Antibody Fv designs against a Halomonas DUF305 protein

A glutamate sat at the centre of a helical site on the target, a DUF305 domain-containing protein from Halomonas, and two heavy-chain loops of the starting antibody converged on it. All structures and outcomes described here were computed, and none was measured.

Target sequence: MPTYTGDPDVDFAQGMIPHHEGAIAMAEIVLAHGEDDEIRQLAEDIIAAQESEIAFLKGWLKRHGY

Starting Fv: VH: EVQLVESGGGLVQPGGSLRLSCAASEFTLSKFIMSWVRQAPGKGLEWVSVILRRGNTNYADSVKGRFTISRDSSKNTLYLQMNSLRAEDTAVYYCARLSQYLPKDYWGQGTLVTVSS VL: DIQMTQPPSPLFASVGDRVTITCRASQSIDDSLAWYQQKPGKAPKLLIYKASNLGSGVPSRFSGSGSETEFTLTISSLQPDDFATYYCQQKYDFPYTFGQGTKVEIK

Modelled complex:
Amino acid sequence: MPTYTGDPDVDFAQGMIPHHEGAIAMAEIVLAHGEDDEIRQLAEDIIAAQESEIAFLKGWLKRHGY
Amino acid sequence: EVQLVESGGGLVQPGGSLRLSCAASEFTLSKFIMSWVRQAPGKGLEWVSVILRRGNTNYADSVKGRFTISRDSSKNTLYLQMNSLRAEDTAVYYCARLSQYLPKDYWGQGTLVTVSS
Amino acid sequence: DIQMTQPPSPLFASVGDRVTITCRASQSIDDSLAWYQQKPGKAPKLLIYKASNLGSGVPSRFSGSGSETEFTLTISSLQPDDFATYYCQQKYDFPYTFGQGTKVEIK
Repeated sequence: MPTYTGDPDVDFAQGMIPHHEGAIAMAEIVLAHGEDDEIRQLAEDIIAAQESEIAFLKGWLKRHGY
Repeated sequence: EVQLVESGGGLVQPGGSLRLSCAASEFTLSKFIMSWVRQAPGKGLEWVSVILRRGNTNYADSVKGRFTISRDSSKNTLYLQMNSLRAEDTAVYYCARLSQYLPKDYWGQGTLVTVSS
Repeated sequence: DIQMTQPPSPLFASVGDRVTITCRASQSIDDSLAWYQQKPGKAPKLLIYKASNLGSGVPSRFSGSGSETEFTLTISSLQPDDFATYYCQQKYDFPYTFGQGTKVEIK
């Protein structure tokens, strides 16, 4: 977990990036090794959504000096 | 099969405008990060613009203020509005679904924009 | 902006050679690096994503390594189909810049 700054907006942005990366890692395993089409589709949707949120959060942090 | 098909390229004079379209099939375009990438004749690849799932956009410095990326979810189509065109904007323009984490990218065939008197 | 530097082009090689292409970032980009192959008149094709993961349908003779600022694409035994131009791209921070490309040509 990142070190908390005490600013809840910054702490959310910094903390959510590694949580999203963890979810993406699980979804990657499903795409590589999973057999169920519905679960594989959900895994792709998760990656697409959370990758976009990571890009947004990184940009937000940069604009705010982090 | 997932497909991206660009259109709207052509010959245009400096200072002119052009709107490129990219029709997506077999996936919902607005669920993904979508990009424009260009390649001037005989040159390398240059990233141009991106639109995030939430609608946030970003641009290369060389096109900021002149180009606008957008999409229309009802038509499943990505756009690049290009204004104040310059000779150095001459390139093949690709739309692409790119990802850091997915094992497959999707690229269109490209559409040629030529900016010349 | 993060600059991506590739070695001078062209790189001459023969079928069967082990080919390495390097890519250097002007700052750390963690593992946010992709490699693409492009042939004339065609769109780029993803080879490697996240520095070391093989793209879908990409032959196993391709591999990627490196992190932070130094990255390498390796072709373990060059095939005739591999004569092409190779680009690295960072996806760490906007703008998502490409290297200038390295063309692999027949010796």

Heavy- and light-chain residues carry the prefixes H: and L:, and unprefixed residues belong to the target. Numbering is sequential along each chain and follows no antibody scheme. The central glutamate, Glu51, met H:Ile33, H:Ser99, H:Gln100 and H:Tyr101. Around it lay nonpolar Ile24, Ile47, Ala48, Ala55 and Phe56, while Glu28, Glu44 and Lys62 formed salt bridges with the antibody. Each design was compared with the parent sequence, meaning the best one up to that point.

Design 1. With H:phenylalanine 32 to leucine, H:arginine 97 to lysine and H:tyrosine 101 to phenylalanine, predicted recognition of the target was far poorer than in the parent sequence. The original residues had, respectively, covered Ala48, paired with Glu44, and rested against Ile24 and Glu51. Although each substitution was conservative, the combination gave no reliable pose, and none could be blamed individually.

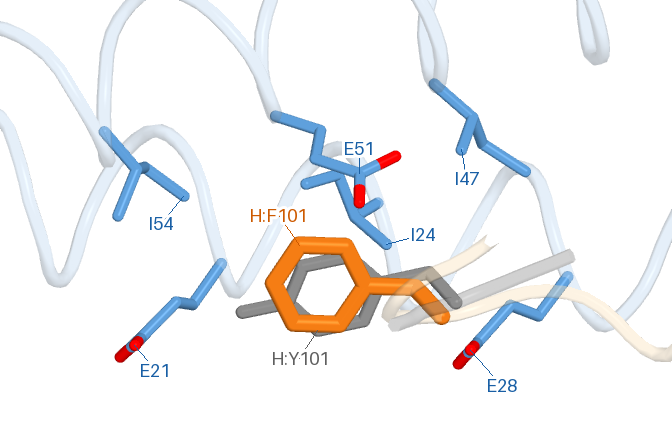
H:tyrosine 101 to phenylalanine, overlaid on the parent pose near Ile24, Glu28 and Glu51, with the old side chain gray, the new one orange and target residues blue. Throughout, dashed lines are the polar contacts of just the one model drawn; a bond that most other predictions lack is treated as absent in the text.

Design 2. Scored H:tyrosine 101 to histidine with L:tyrosine 92 to tryptophan. Predicted verdict: neutral. Histidine kept the packing against Ile24 and Glu51, reached Glu28 and hydrogen-bonded to Glu51. L:Trp92 made a backbone hydrogen bond with Lys58, which the tyrosine had only grazed. The added contacts brought no clear advantage, and the parent sequence stayed.

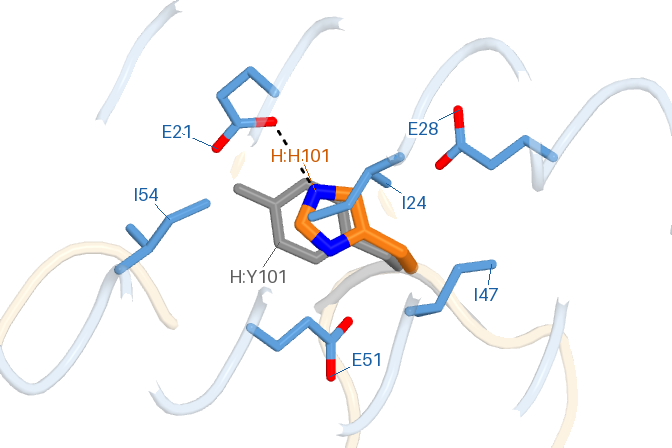
H:tyrosine 101 to histidine, beside Ile24, Glu28 and Glu51.

Design 3. H:leucine 52 to glutamate with H:arginine 54 to glycine was predicted to make a looser binder. Leucine had nestled against Ala55 and Phe56, whereas glutamate only skimmed them, plausibly because a charge suited that nonpolar patch poorly. H:Gly54, like the arginine, hardly met Ser52. Nearby, H:Arg53 lost its backbone bond with Ser52 and H:Asn56 its packing against Phe56. New contacts from H:Lys31 to Asp45 and H:Tyr101 to Glu21 did not compensate.

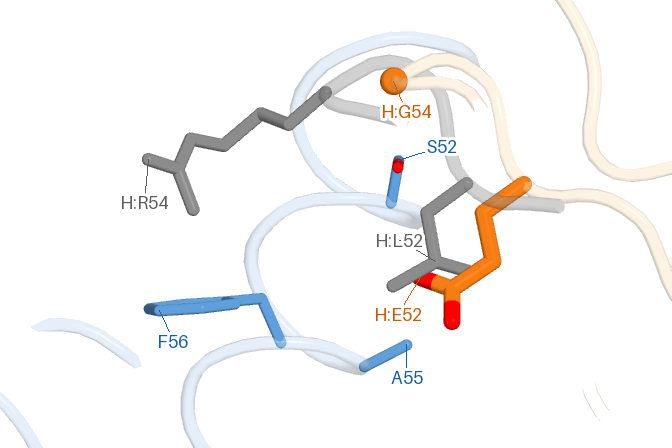
H:leucine 52 to glutamate and H:arginine 54 to glycine, with Ser52, Ala55 and Phe56.

Design 4. This variant combined H:isoleucine 33 to leucine, H:arginine 54 to asparagine and H:asparagine 56 to serine. Computed verdict: strongly destabilizing for binding. H:Ile33 had lain against Glu51 and Ser52, H:Arg54 had brushed Ser52, and H:Asn56 had leaned on Phe56. The variant could not be placed with confidence, so its contacts offered no explanation.

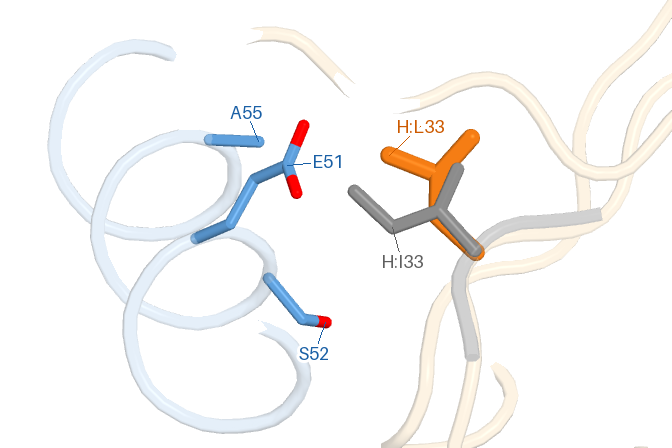
H:isoleucine 33 to leucine, overlaid on the parent pose near Glu51, Ser52 and Ala55.

Design 5. Basically, H:phenylalanine 32 to leucine with L:tyrosine 92 to isoleucine pushed predicted binding sharply downward. One ring had covered Ala48 and the other had scarcely reached Lys58. No dependable pose remained. H:Leu32 had now appeared in two large losses, hinting that Ala48 favored a flat ring, although that substitution was never tested alone.

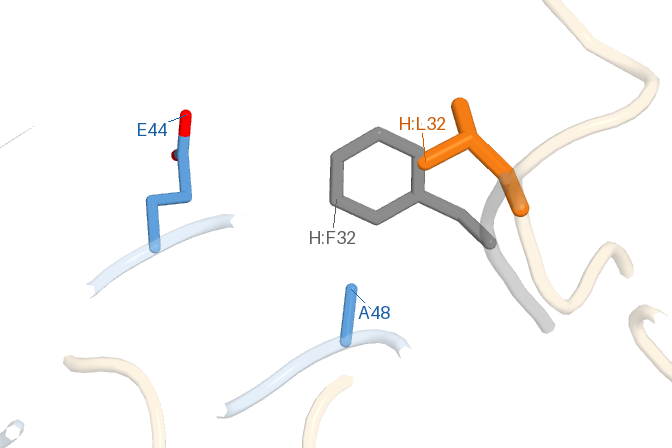
H:phenylalanine 32 to leucine, overlaid on the parent pose near Glu44 and Ala48.

Design 6. Annotation for H:isoleucine 33 to asparagine with H:arginine 97 to tyrosine: predicted to reduce affinity. A polar amide replaced the hydrocarbon lying against Glu51 and Ser52, and a neutral ring replaced the charge paired with Glu44. Either could have mattered, but the resulting pose was too uncertain to interpret.

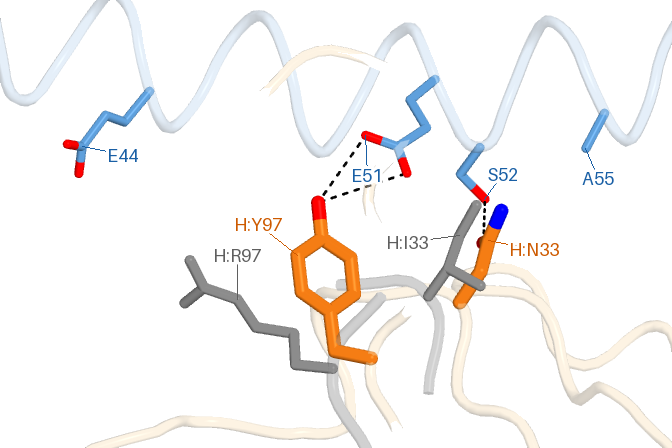
H:isoleucine 33 to asparagine and H:arginine 97 to tyrosine, with Glu44, Glu51 and Ser52.

Design 7. With H:phenylalanine 32 to tyrosine and H:glutamine 100 to arginine, modelled recognition improved over the parent sequence. Tyrosine kept a ring on Ala48 and added a hydrogen bond to Glu44. Arginine preserved the backbone bond with Glu51 and formed a salt bridge with Glu21, though it approached the like charge of Lys58. Either new polar contact could have helped, and both substitutions were carried forward.

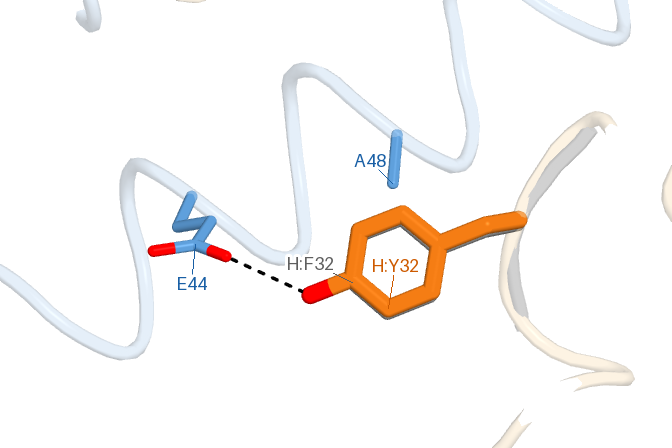
H:phenylalanine 32 to tyrosine, beside Glu44 and Ala48.

Design 8. Scored H:arginine 53 to valine with H:leucine 102 to arginine. Predicted verdict: gain. Valine exchanged packing against Ala49 for packing against Ser52 and retained the backbone bond there. H:Arg102 kept the leucine's contact with Ile47 and extended to Leu31, suggesting that its length was useful. Both entered the parent sequence, with their separate contributions unresolved.

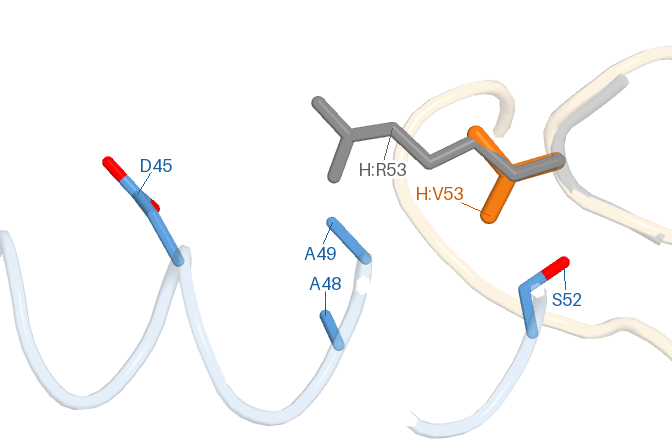
H:arginine 53 to valine, near Asp45, Ala48, Ala49 and Ser52.

Design 9. H:leucine 52 to serine with L:tyrosine 92 to arginine was predicted to make a much looser binder. Leucine had covered Ala55 and Phe56, and L:Tyr92 by now had a backbone bond with Lys58. No trustworthy pose emerged. Serine was perhaps too small and polar for the patch, and arginine may have been repelled by Lys58.

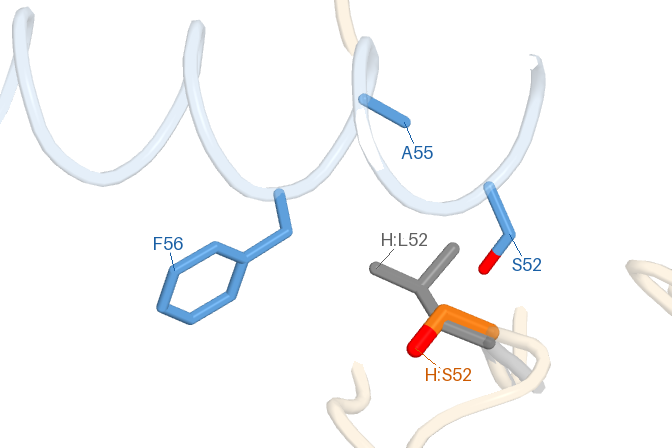
H:leucine 52 to serine, overlaid on the parent pose near Ser52, Ala55 and Phe56.

Design 10. The changes were H:tyrosine 32 to serine and H:asparagine 56 to valine. Computed verdict: strongly destabilizing for binding. Valine still lay against Phe56, as asparagine had, but serine gave up Ala48 and found no lasting contact. Removal of the ring therefore seemed the likelier cause.

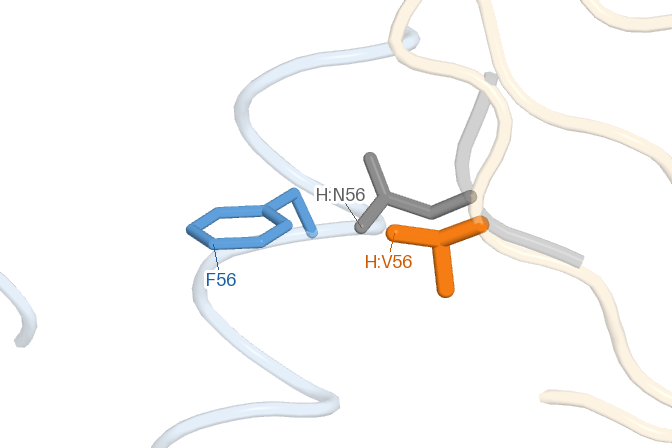
H:asparagine 56 to valine, beside Phe56.

Design 11. Basically, H:tyrosine 32 to phenylalanine with H:serine 99 to leucine pushed expected binding downward. Phenylalanine still covered Ala48, while leucine replaced a hydrogen bond to Glu51 with nonpolar packing. Crowding a carboxylate while removing its polar partner is generally costly, and may have been so here.

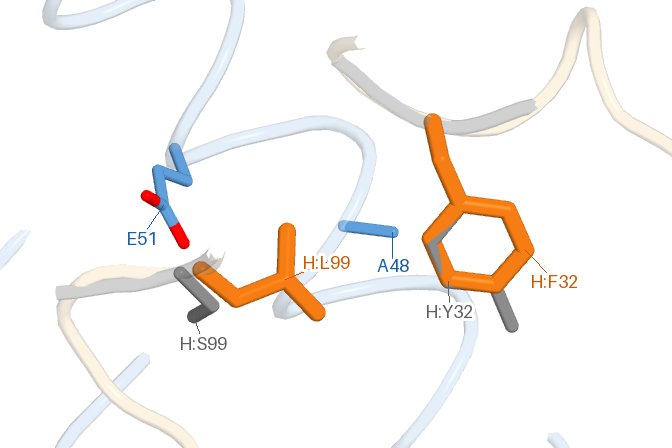
H:tyrosine 32 to phenylalanine and H:serine 99 to leucine, with Ala48 and Glu51.

Design 12. Annotation for H:serine 99 to phenylalanine with H:tyrosine 101 to arginine: predicted to reduce affinity greatly. Phenylalanine pressed against Ile47, Ala48 and Glu51 but lacked the serine's hydrogen bond. Arginine kept Ile24, traded packing against Glu51 for a backbone bond, and formed salt bridges with Glu21 and Glu28. H:Arg100 also no longer sat close to Lys58. Losing the small donor, the ring or both apparently outweighed these gains.

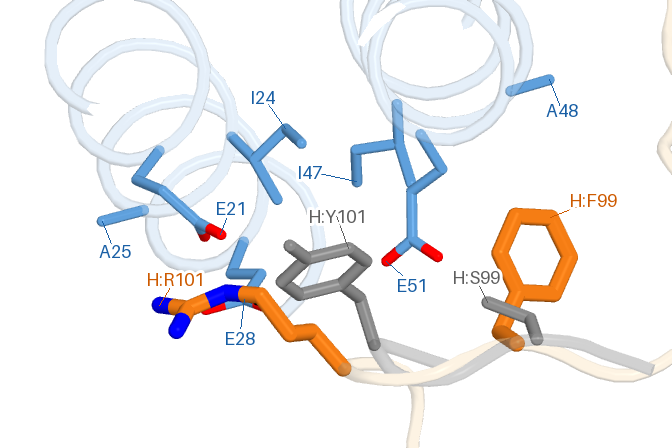
H:tyrosine 101 to arginine and H:serine 99 to phenylalanine, among Glu21, Ile24, Glu28, Ile47 and Glu51.

Design 13. With H:aspartate 105 to histidine and L:serine 32 to alanine, predicted recognition improved over the parent sequence. Neither position touched the target consistently before or after, and H:Arg100 lost its salt bridge with Glu21. The contacts did not explain the gain. Both substitutions were kept.

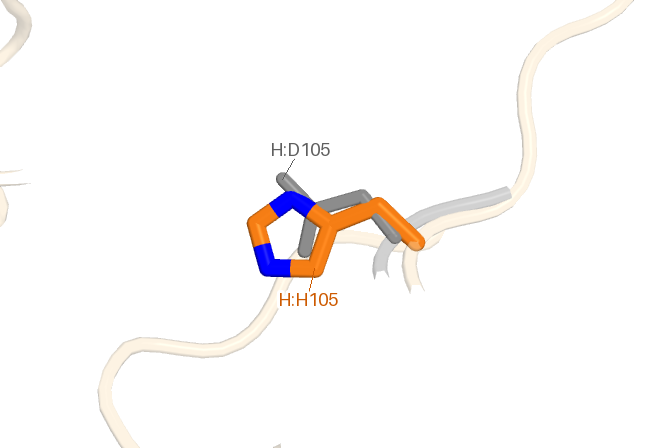
H:aspartate 105 to histidine, with no target residue near enough to draw.

Design 14. Scored H:tyrosine 32 to threonine with H:tyrosine 101 to arginine. Predicted verdict: large loss. Threonine only grazed Ala48, which the ring had covered. Arginine retained packing against Ile24, Glu28 and Glu51, paired with Glu21 and Glu28, and gained a backbone bond with Glu51 as H:Arg100 lost its own. Again, extra salt bridges failed to rescue a design that gave up aromatic packing.

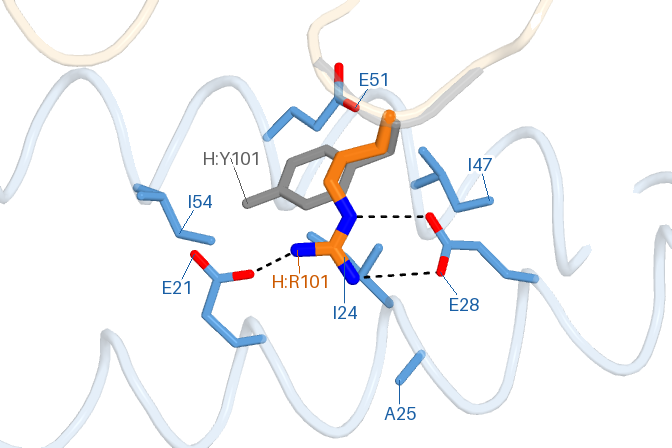
H:tyrosine 101 to arginine, among Glu21, Ile24, Glu28 and Glu51.

Design 15. H:arginine 54 to asparagine, H:asparagine 56 to serine and L:phenylalanine 94 to isoleucine were together predicted to make a tighter binder. H:Asn54 brushed Ser52 and Phe56 instead of Ser52 and Glu53, and H:Ser56 stayed against Phe56. L:Ile94 kept the backbone bond with Lys62 but lost packing against Ala55. These shifts gave no clear reason for the gain, and all three substitutions were carried forward. The same heavy-chain pair had appeared in design 4, which cast suspicion on H:Leu33 there, although the backgrounds differed.

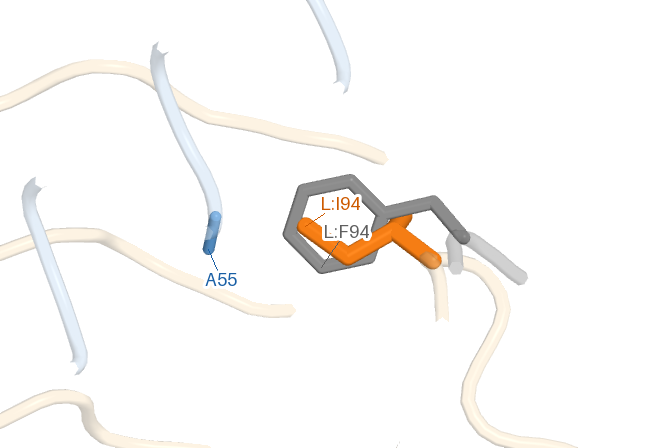
L:phenylalanine 94 to isoleucine, beside Ala55.

Design 16. This variant carried H:arginine 100 to tryptophan and H:tyrosine 101 to phenylalanine. Computed verdict: strongly destabilizing for binding. Tryptophan preserved the backbone bond with Glu51 and removed the positive charge near Lys58. Phenylalanine held Ile24 and Glu51 but lost Glu28. The missing hydroxyl may have mattered in these acidic surroundings, or tryptophan may have been too bulky.

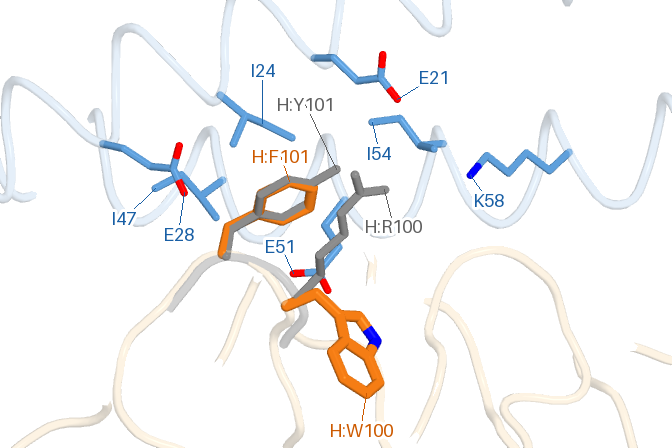
H:tyrosine 101 to phenylalanine and H:arginine 100 to tryptophan, with Ile24, Glu28, Glu51 and Lys58.

Design 17. Basically, H:tyrosine 32 to phenylalanine with H:arginine 100 to glutamine left predicted binding about where it was. Packing against Ala48 and the backbone bond with Glu51 survived, and the like charge near Lys58 disappeared. This reversed design 7 at no evident cost, perhaps because the bonds to Glu44 and Glu21 gained there had already faded. The parent sequence was retained.

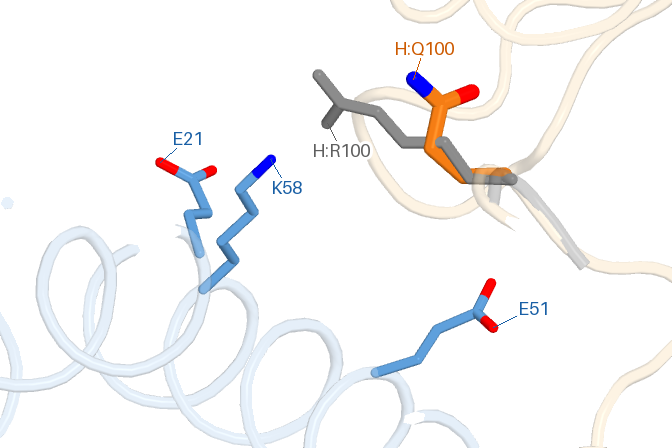
H:arginine 100 to glutamine, near Glu21, Glu51 and Lys58.

Design 18. Annotation for H:asparagine 54 to aspartate with H:serine 56 to threonine: predicted to be affinity-neutral. Aspartate skimmed Ser52 and Phe56 as asparagine had, and threonine touched Phe56 more lightly than serine. This edge of the interface seemed tolerant of small polar residues. Neither substitution was adopted.

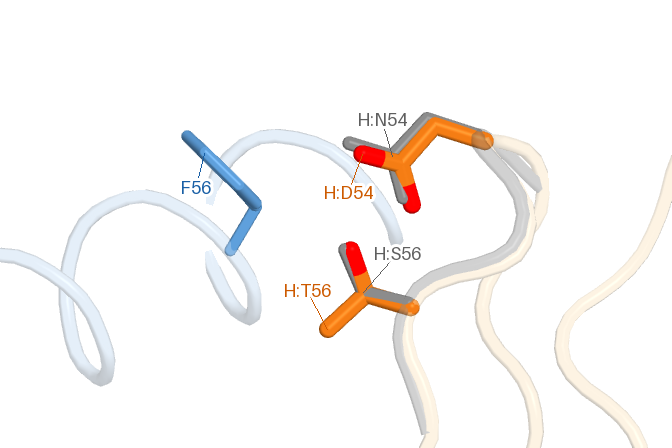
H:asparagine 54 to aspartate and H:serine 56 to threonine, beside Phe56.

The best sequence overall came from design 15: VH: EVQLVESGGGLVQPGGSLRLSCAASEFTLSKYIMSWVRQAPGKGLEWVSVILVNGSTNYADSVKGRFTISRDSSKNTLYLQMNSLRAEDTAVYYCARLSRYRPKHYWGQGTLVTVSS VL: DIQMTQPPSPLFASVGDRVTITCRASQSIDDALAWYQQKPGKAPKLLIYKASNLGSGVPSRFSGSGSETEFTLTISSLQPDDFATYYCQQKYDIPYTFGQGTKVEIK

It accumulated the substitutions of designs 7, 8, 13 and 15, had a confidently modelled interface, and was predicted to bind far better than the starting Fv.

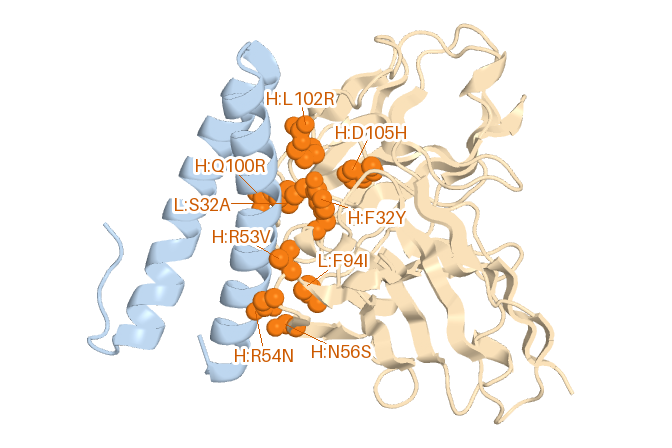
The whole final complex, with the target pale blue, the binder pale orange and side chains that differ from the start as orange spheres.

The predictions favored a binder that met Glu51 with hydrogen bonds from a small H:Ser99 and through the backbone at H:100, where arginine or glutamine served. Around that centre they favored phenylalanine or tyrosine at H:32 over Ala48, isoleucine at H:33 against Glu51 and Ser52, and leucine at H:52 on Ala55 and Phe56. At H:101 they preferred a ring with a polar group, tyrosine or possibly histidine, spanning Ile24, Glu28 and Glu51. Compact H:Val53 on Ser52 and long H:Arg102 across Leu31 and Ile47 extended the packing. The light chain supplied backbone bonds with Lys58 and Lys62, plus salt bridges from L:Lys50 to Glu28 and L:Asp93 to Lys62, two positions that were never varied.

The predictions disfavored designs with a nonaromatic residue at H:32, a replacement for H:Ile33 or H:Arg97, a polar residue at H:52, a bulky hydrophobe at H:99, or phenylalanine or arginine at H:101. Because substitutions always came in groups, each of these preferences remained an inference. Overall, keeping the close packing and the polar partners of Glu51 appeared to count for more than adding salt bridges.